Minibinder design against a DoxX family protein from Veronia

Target sequence: MIDRINVLITLPRTIIVYWAGFWLLNGLDKFLNRTQIGVFTWHGKDRKEQFGNYFANCNFPEHWITPLLHGIGIWEIFISIPLWLAAWFHNKNEFTFTKWYSFGMTMGAITFVLFSMGDVILGDRAELLEHGTYLILVCVSYQYLKVKDWA

Starting binder sequence: EEEEEEEEEEEEEEQEEQLEIILAIALFLLEDAKNNDDSSVLPQQIKVLEVLVEIAKKRLAVMRKQRKERKKK

Predicted complex (target, then binder):
């Protein structure tokens, strides 16, 4: 049991799972925030006020807020899929791992670029800092696994 | 042996370029944060970026110095 856990739990695989979970949970959050599931409440982040301010400042129809947030959520869930596949094939099939990891991380980086461009246009400099910092983390994560410093 | 040295040099240049990109992004974010005082930005976020910039600069300096040393030999 412990020996199998040590083979499955490595720093490189943990990094891959971090990004897979990041995109999955943030995507699900667009649908589940403030939702009660039995005695459990998925608190999350209700972005309706944030996007309400964005849309008011740009004179864009308010009824598009929910479709936009749901579209972003679906996209984030989609990005998580290749990363979960990468986590599965890591140390099992180098070719398959490389394809899924490169695709998922590239899509993640592109997404943060698009979010950052939106942050500039919408004037939210705090979000720009966050999304830009995550872009840096994507780059660092990708470079680390490419160098193959695995134990 | 000659082919192996070329692959190592290409990998080193690629790593240096990637680090330069990371540094450029970090410097951009720091400059933007200084010019756009947003009260929702935590001072610790800025401090983390400042530390990252210093680490990247030091790493780049080491990589460039090591390349110079190799070319002299």
């Amino acid at each position: 049991m412990i020996d199998r856990i040590n083979v499955l739990i490595t720093l490189p695989r943990t990094i891959i799972v971090y990004w897979a979970g990041f995109w999955l949970l943030n995507g699900l959050d667009k649908f589940l925030n403030r939702t009660q599931i039995g005695v459990f409440t998925w608190h999350g982040k209700d972005r309706k006020e944030q996007f309400g301010n964005y849309f008011a400042n740009c004179n864009f129809p308010e009824h598009w807020i929910t479709p936009l947030l749901h579209g972003i959520g679906i996209w984030e869930i989609f990005i998580s899929i290749p990363l979960w596949l990468a986590a599965w094939f890591h140390n099992k099939n180098e070719f398959t791992f490389t394809k899924w990891y490169s695709f998922g991380m590239t899509m993640g980086a592109i997404t943060f670029v698009l979010f950052s461009m939106g942050d500039v246009i919408l004037g939210d400099r705090a979000e720009l800092l966050e999304h830009g910092t995550y872009l840096i983390l994507v780059c660092v994560s990708y470079q680390y696994l490419k160098v193959k410093d695995w134990a | 042996e000659e082919e192996e040295e070329e692959e190592e040099e290409e990998e080193e240049e690629e790593q240096e370029e990637q680090l330069e990109i990371i540094l450029a992004i970090a410097l951009f974010l720091l400059e933007d944060a200084k010019n756009n005082d947003d009260s929702s930005v935590l001072p610790q976020q800025i401090k983390v970026l400042e530390v990252l910039v210093e680490i990247a600069k030091k790493r780049l300096a080491v990589m460039r110095k090591q390349r110079k040393e190799r070319k002299k030999k």

All structures and binding effects described here were predicted by computation, and none was measured experimentally.

1. I25→T + N36→I + V41→F + L52→R gave a predicted loss against the starting binder, the first incumbent. The variant could not be placed reliably on the target. Binder I25 and L52 had both lain against target I136, so polar threonine and charged arginine may have suited that hydrophobic surface poorly. The loop mutations, beside target R125, A126 and L129, could also have contributed.

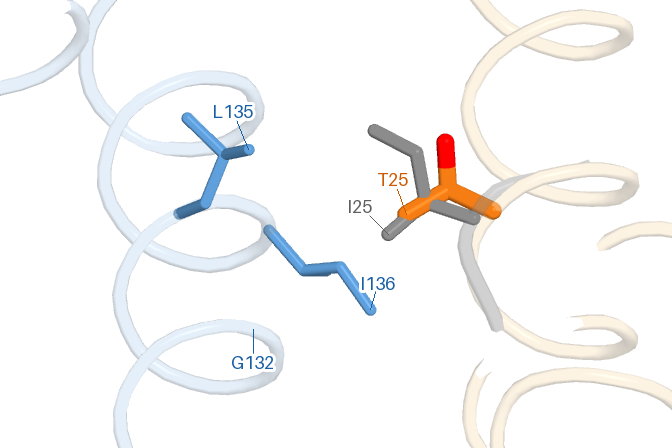
I25→T near target G132, L135 and I136, overlaid on the earlier pose, with the old side chain gray, the new one orange and target residues blue. Throughout, dashed lines are the polar contacts of just the one model drawn; only those that persist from model to model count as bonds in the text.

2. E14→S left predicted binding essentially unchanged. In binder helix 1, glutamate had formed a salt bridge with target K146, whereas serine made no persistent contact. The bridge apparently contributed little, and the incumbent stayed.

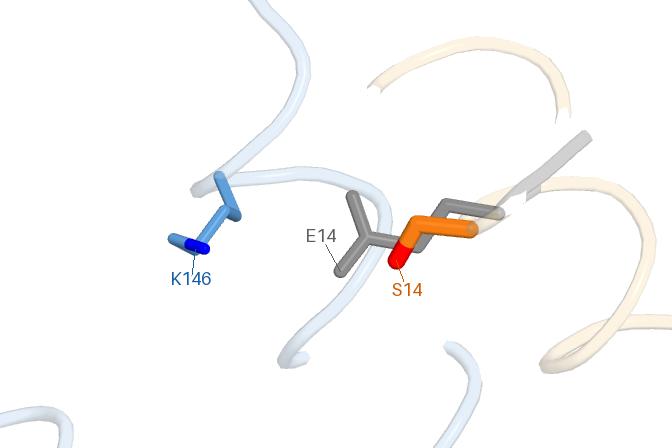
E14→S beside target K146.

3. For I22→L + I25→F + D32→M, the predicted effect was negative, and the variant was discarded without a reliable pose. In helix 1, I22 had contacted target C139, I25 had covered target L135 and I136, and D32 had paired with target R125. Losing the charge pair or crowding the interface with phenylalanine were both possible causes.

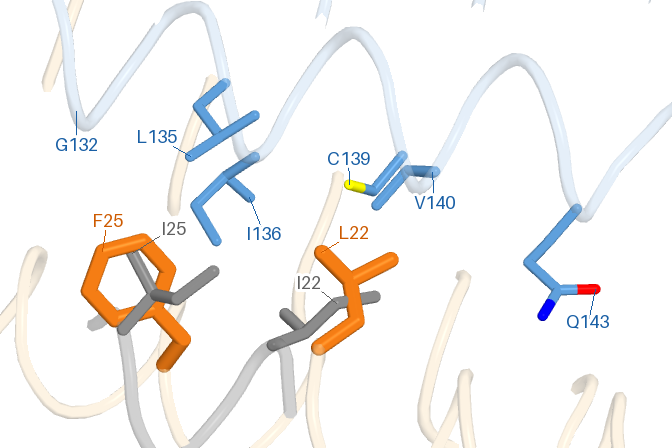
I22→L and I25→F near target L135, I136 and C139.

4. I22→V + N36→Y + L42→N produced a predicted gain and became the incumbent. The smaller V22 only grazed target C139, which isoleucine had rested against. In the binder loop, Y36 kept asparagine's contact with target R125, offering a ring that can suit arginine's flat, charged group, while position 42 still had no lasting contact. Binder Q45 gained hydrogen bonds to target T133 and the L129 backbone, and binder D38 lost one to the target A126 backbone. No mutation could be credited individually.

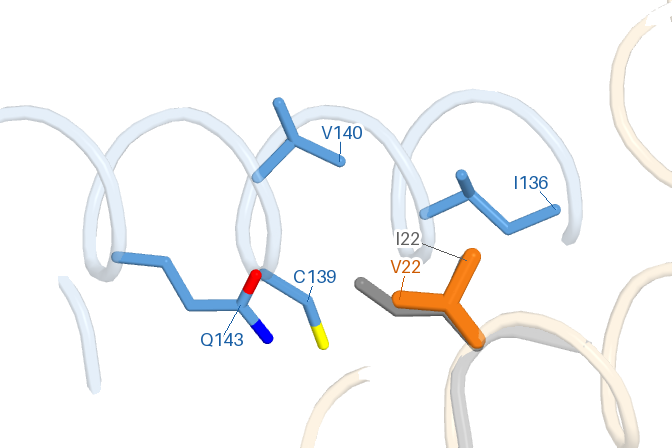
I22→V near target I136, C139, V140 and Q143.

5. A predicted gain followed I21→F + I25→L + S39→A + Q45→L, and all four were kept. Binder F21 reached target C139, where isoleucine had made no steady contact, and L25 preserved the packing on target L135 and I136. In helix 2, L45 gave up glutamine's hydrogen bonds but lay against target L129 and E130. A39, like serine, did not engage the target. Binder Y36 and the Q15 backbone gained hydrogen bonds to target R125 and Q143, respectively, while Q18 and F28 lost packing. Broader hydrophobic coverage may have outweighed the losses.

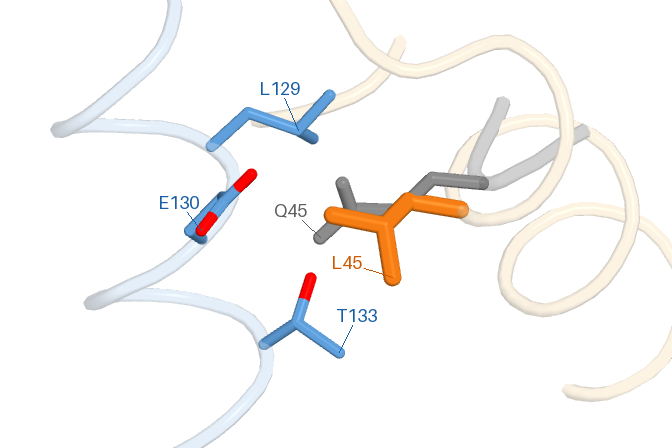
Q45→L beside target L129, E130 and T133.

6. Q18→M + S40→N + K65→A took over as incumbent with a predicted gain. Binder Q18 had only brushed target Q143, but flexible, nonpolar methionine settled against both Q143 and C139. Position 40 stayed marginal and position 65 out of contact. Binder V22 now packed against target I136 and D38 regained its backbone hydrogen bond, although Q15 lost its own. Methionine was a plausible contributor, but was not tested alone.

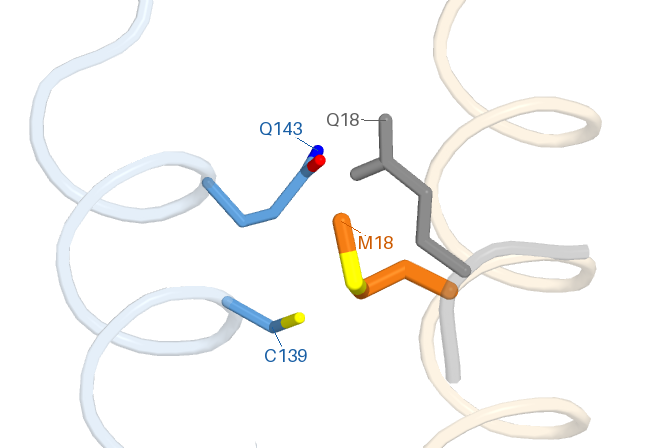
Q18→M beside target C139 and Q143.

7. F21→M + A26→T + L49→Q resulted in a predicted loss and was dropped. Binder M21 scarcely reached target C139, and T26 was as marginal against target I136 as alanine had been. Q49 improved on leucine's glancing contacts, packing against target L129 and hydrogen bonding to T133. Removing the aromatic ring, along with the loss of binder Q15's packing on target Q143, may have cost more than that bond supplied.

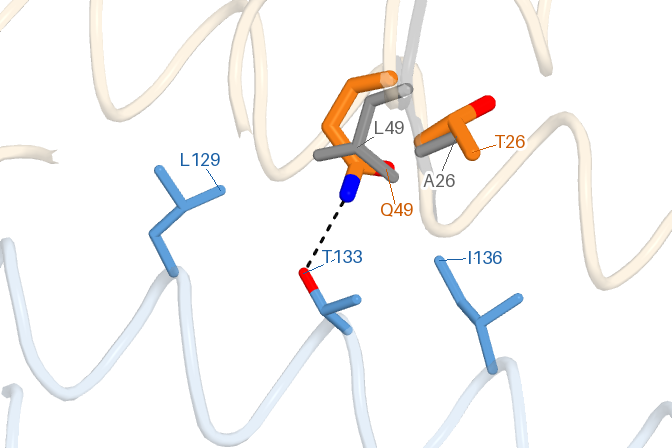
L49→Q and A26→T near target L129, T133 and I136.

8. Q15→L was neutral in the prediction and was not retained. Leucine rested against target Q143 as glutamine had, suggesting that this helix 1 contact did not require a polar side chain. Binder V41 gained packing on target L129 without evident benefit.

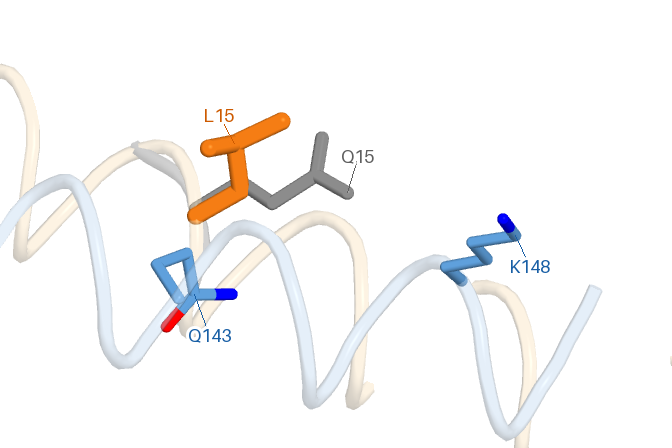
Q15→L near target Q143 and K148.

9. With E11→M, predicted binding stayed about the same, and so did the incumbent. Neither side chain held a contact from this early part of helix 1, so the added hydrophobic surface apparently had nothing to cover.

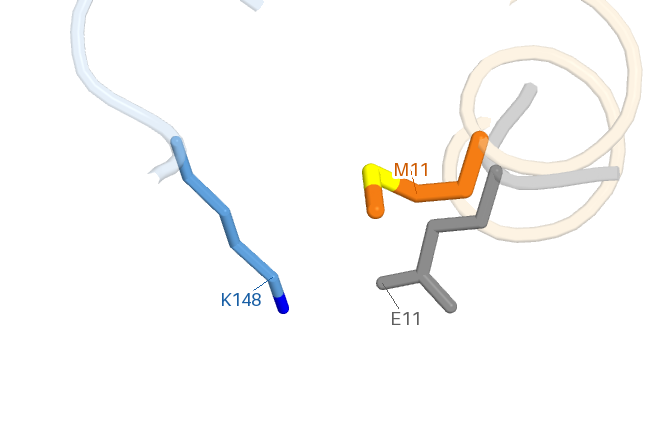
E11→M near target K148.

10. E14→S, tried on the updated incumbent, made no appreciable predicted difference and was set aside. The salt bridge to target K146 gave way to a faint contact, again suggesting that the charge was dispensable.

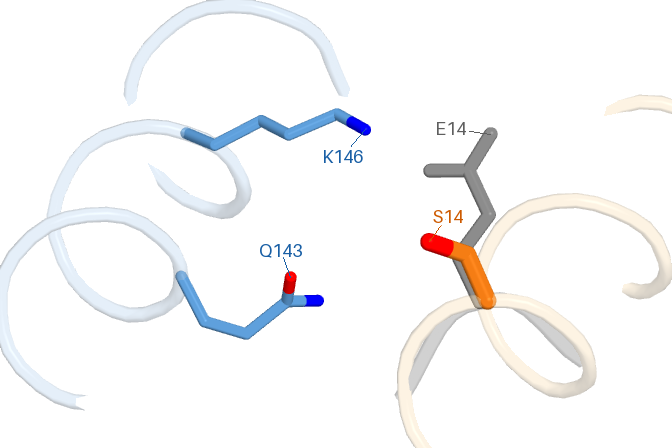
E14→S near target Q143 and K146.

11. The predicted effect of Y36→V + D38→G + L49→I + L52→I was negative, so the incumbent stood. Binder V36 still lay against target R125 but lacked tyrosine's hydrogen bond. G38 lost aspartate's bonds to the backbone of target R125 and A126, and binder V41 lost its packing on A126. In helix 2, I49 gained firmer contact with target L129, and I52 kept leucine's contact with target I136. A loosened loop was a plausible cause, even though glycine removed a negative charge near target D124.

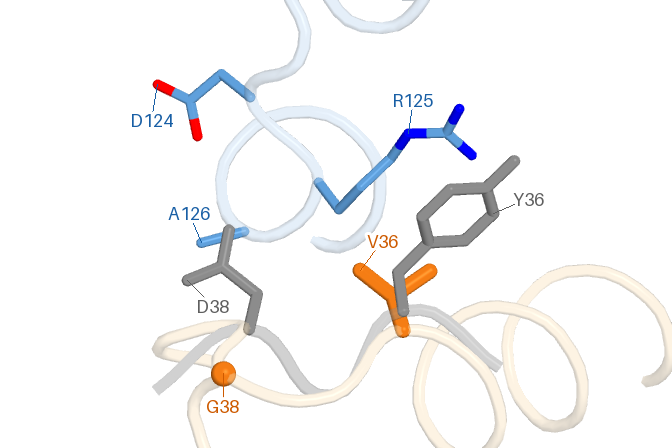
D38→G and Y36→V near target D124, R125 and A126.

12. L49→N alone yielded a predicted gain and was carried forward. Leucine had only skimmed target L129, T133 and I136, whereas asparagine hydrogen bonded to T133. The short amide apparently suited that hydroxyl well enough to offset binder M18's lost packing on target C139. Glutamine had also bonded to T133 in variant 7, but its longer side chain or the accompanying mutations could have masked any benefit.

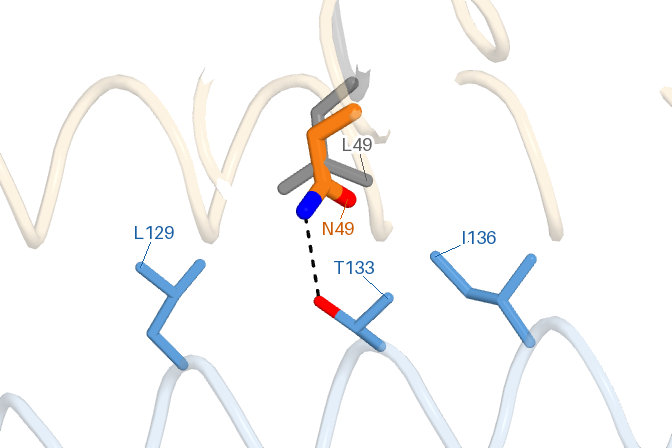
L49→N near target L129, T133 and I136.

13. E11→Q + Q15→L + D38→E brought neither a predicted gain nor a loss, and the incumbent remained. Binder positions 11 and 15 touched the target only lightly before and after. E38 lost aspartate's backbone hydrogen bonds but also left the vicinity of the like-charged target D124, and binder V41 lost its packing on target A126. These effects may have cancelled, and they suggested that losing D38's bonds did not by itself explain variant 11.

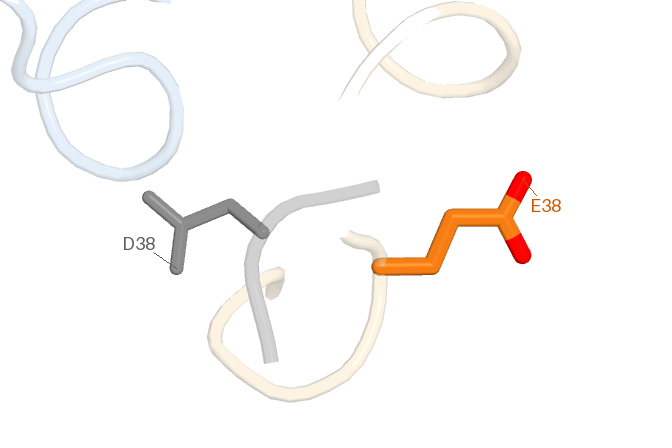
D38→E, with the old binder overlaid on the new pose and no target residue close enough to draw.

14. For E14→S + Q15→L + L52→V + A61→P, the predicted effect was positive, making this the incumbent. Binder S14 traded the salt bridge for hydrogen bonds to target Q143 and K146, and L15 packed against Q143, which glutamine had lately only grazed. V52 drew back from target I136, while position 61 in helix 2 remained out of contact. Binder M18 and F28 recovered their packing on target C139 and L128, respectively. Since S14 and L15 had each been neutral alone, the gain may have depended on their pairing, the updated background or the helix 2 mutations.

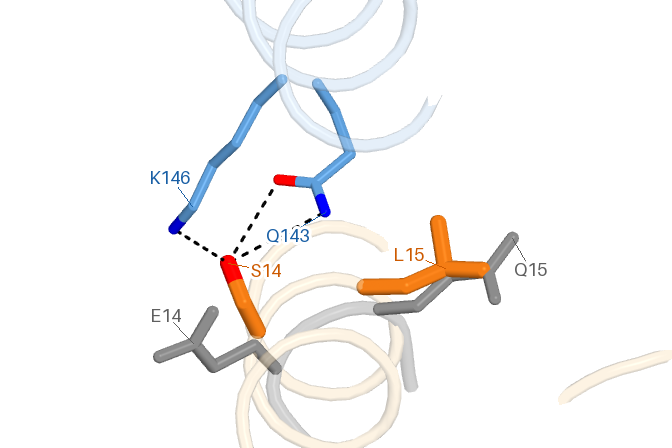
E14→S and Q15→L beside target Q143 and K146.

15. A large predicted loss came with L15→A + F21→L + A26→E + L29→A, which had no dependable pose and was rejected. Three side chains in helix 1 shrank: L15 had covered target Q143, F21 target L135 and C139, and L29 target L128, L129 and G132. Glutamate also brought a charge near the hydrophobic target I136. Together these probably undermined the helix's packing, though their shares could not be separated.

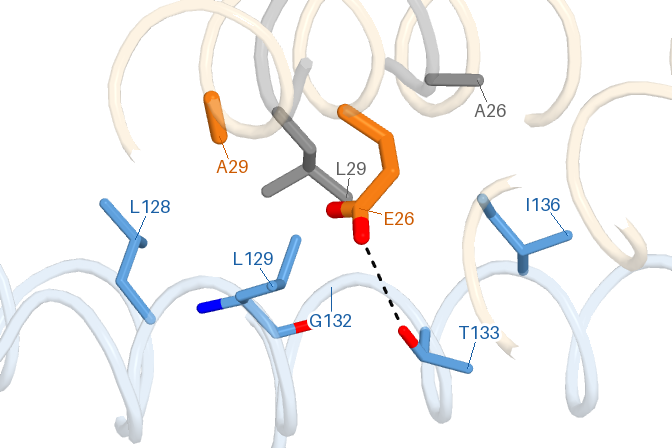
L29→A and A26→E near target L128, L129, G132, T133 and I136.

16. L29→R + L45→F + I46→V showed a predicted loss and was not kept. Binder R29 retained contact with target L128 and G132 but lost L129, from which the shorter V46 also withdrew. F45 added target Y134 to leucine's contacts and binder V48 reached target T133, but F21 and F28 lost packing on target L135 and L128, respectively. A charge in the hydrophobic patch and poorer coverage of target L129 may have been responsible.

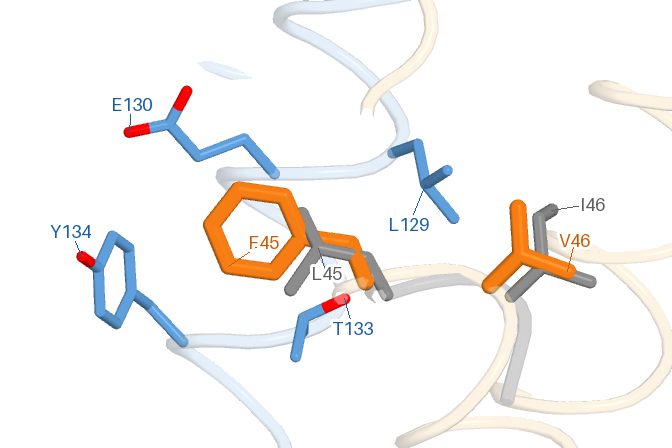
L45→F and I46→V near target L129, E130, T133 and Y134.

Variant 14 was the best design overall, with a confidently modelled interface and a large predicted gain over the start. It accumulated the mutations of variants 4, 5, 6, 12 and 14.

Final binder sequence: EEEEEEEEEEEEESLEEMLEFVLALALFLLEDAKNYDDANVNPQLIKVNEVVVEIAKKRLPVMRAQRKERKKK

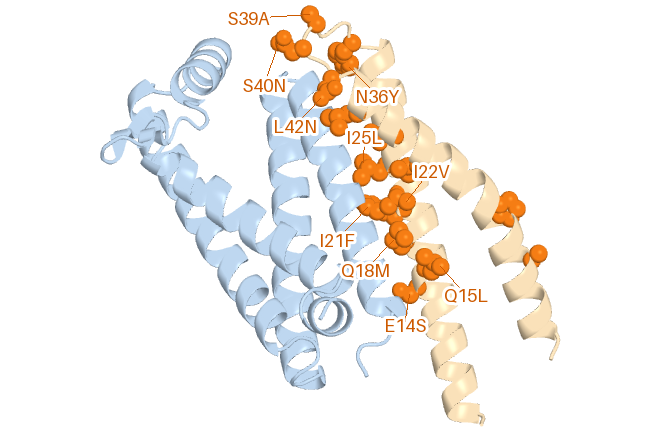
The final complex, with the target pale blue, the binder pale orange and side chains that differ from the start as orange spheres.

Against this target, the predictions favored a hydrophobic face on binder helix 1: M18 and aromatic F21 at target C139, V22 and L25 at target I136, and F28 and L29 at target L128. From helix 2, L45 and I46 joined L29 in covering target L129. Polar groups fitted where they had specific partners, with binder D32 and Y36 at target R125, S14 at target Q143 and K146, and N49 at target T133. Only the short amide at 49 gave a predicted gain in isolation, so the other preferences are less certain.

The predictions were largely indifferent to the salt bridge from binder position 14 and to added hydrophobicity at 11. They disfavored combinations that shrank binder F21 or L29, made position 25 polar or aromatic, removed the ring at 36, or put charges at 26, 29 or 52 beside the target's hydrophobic surface.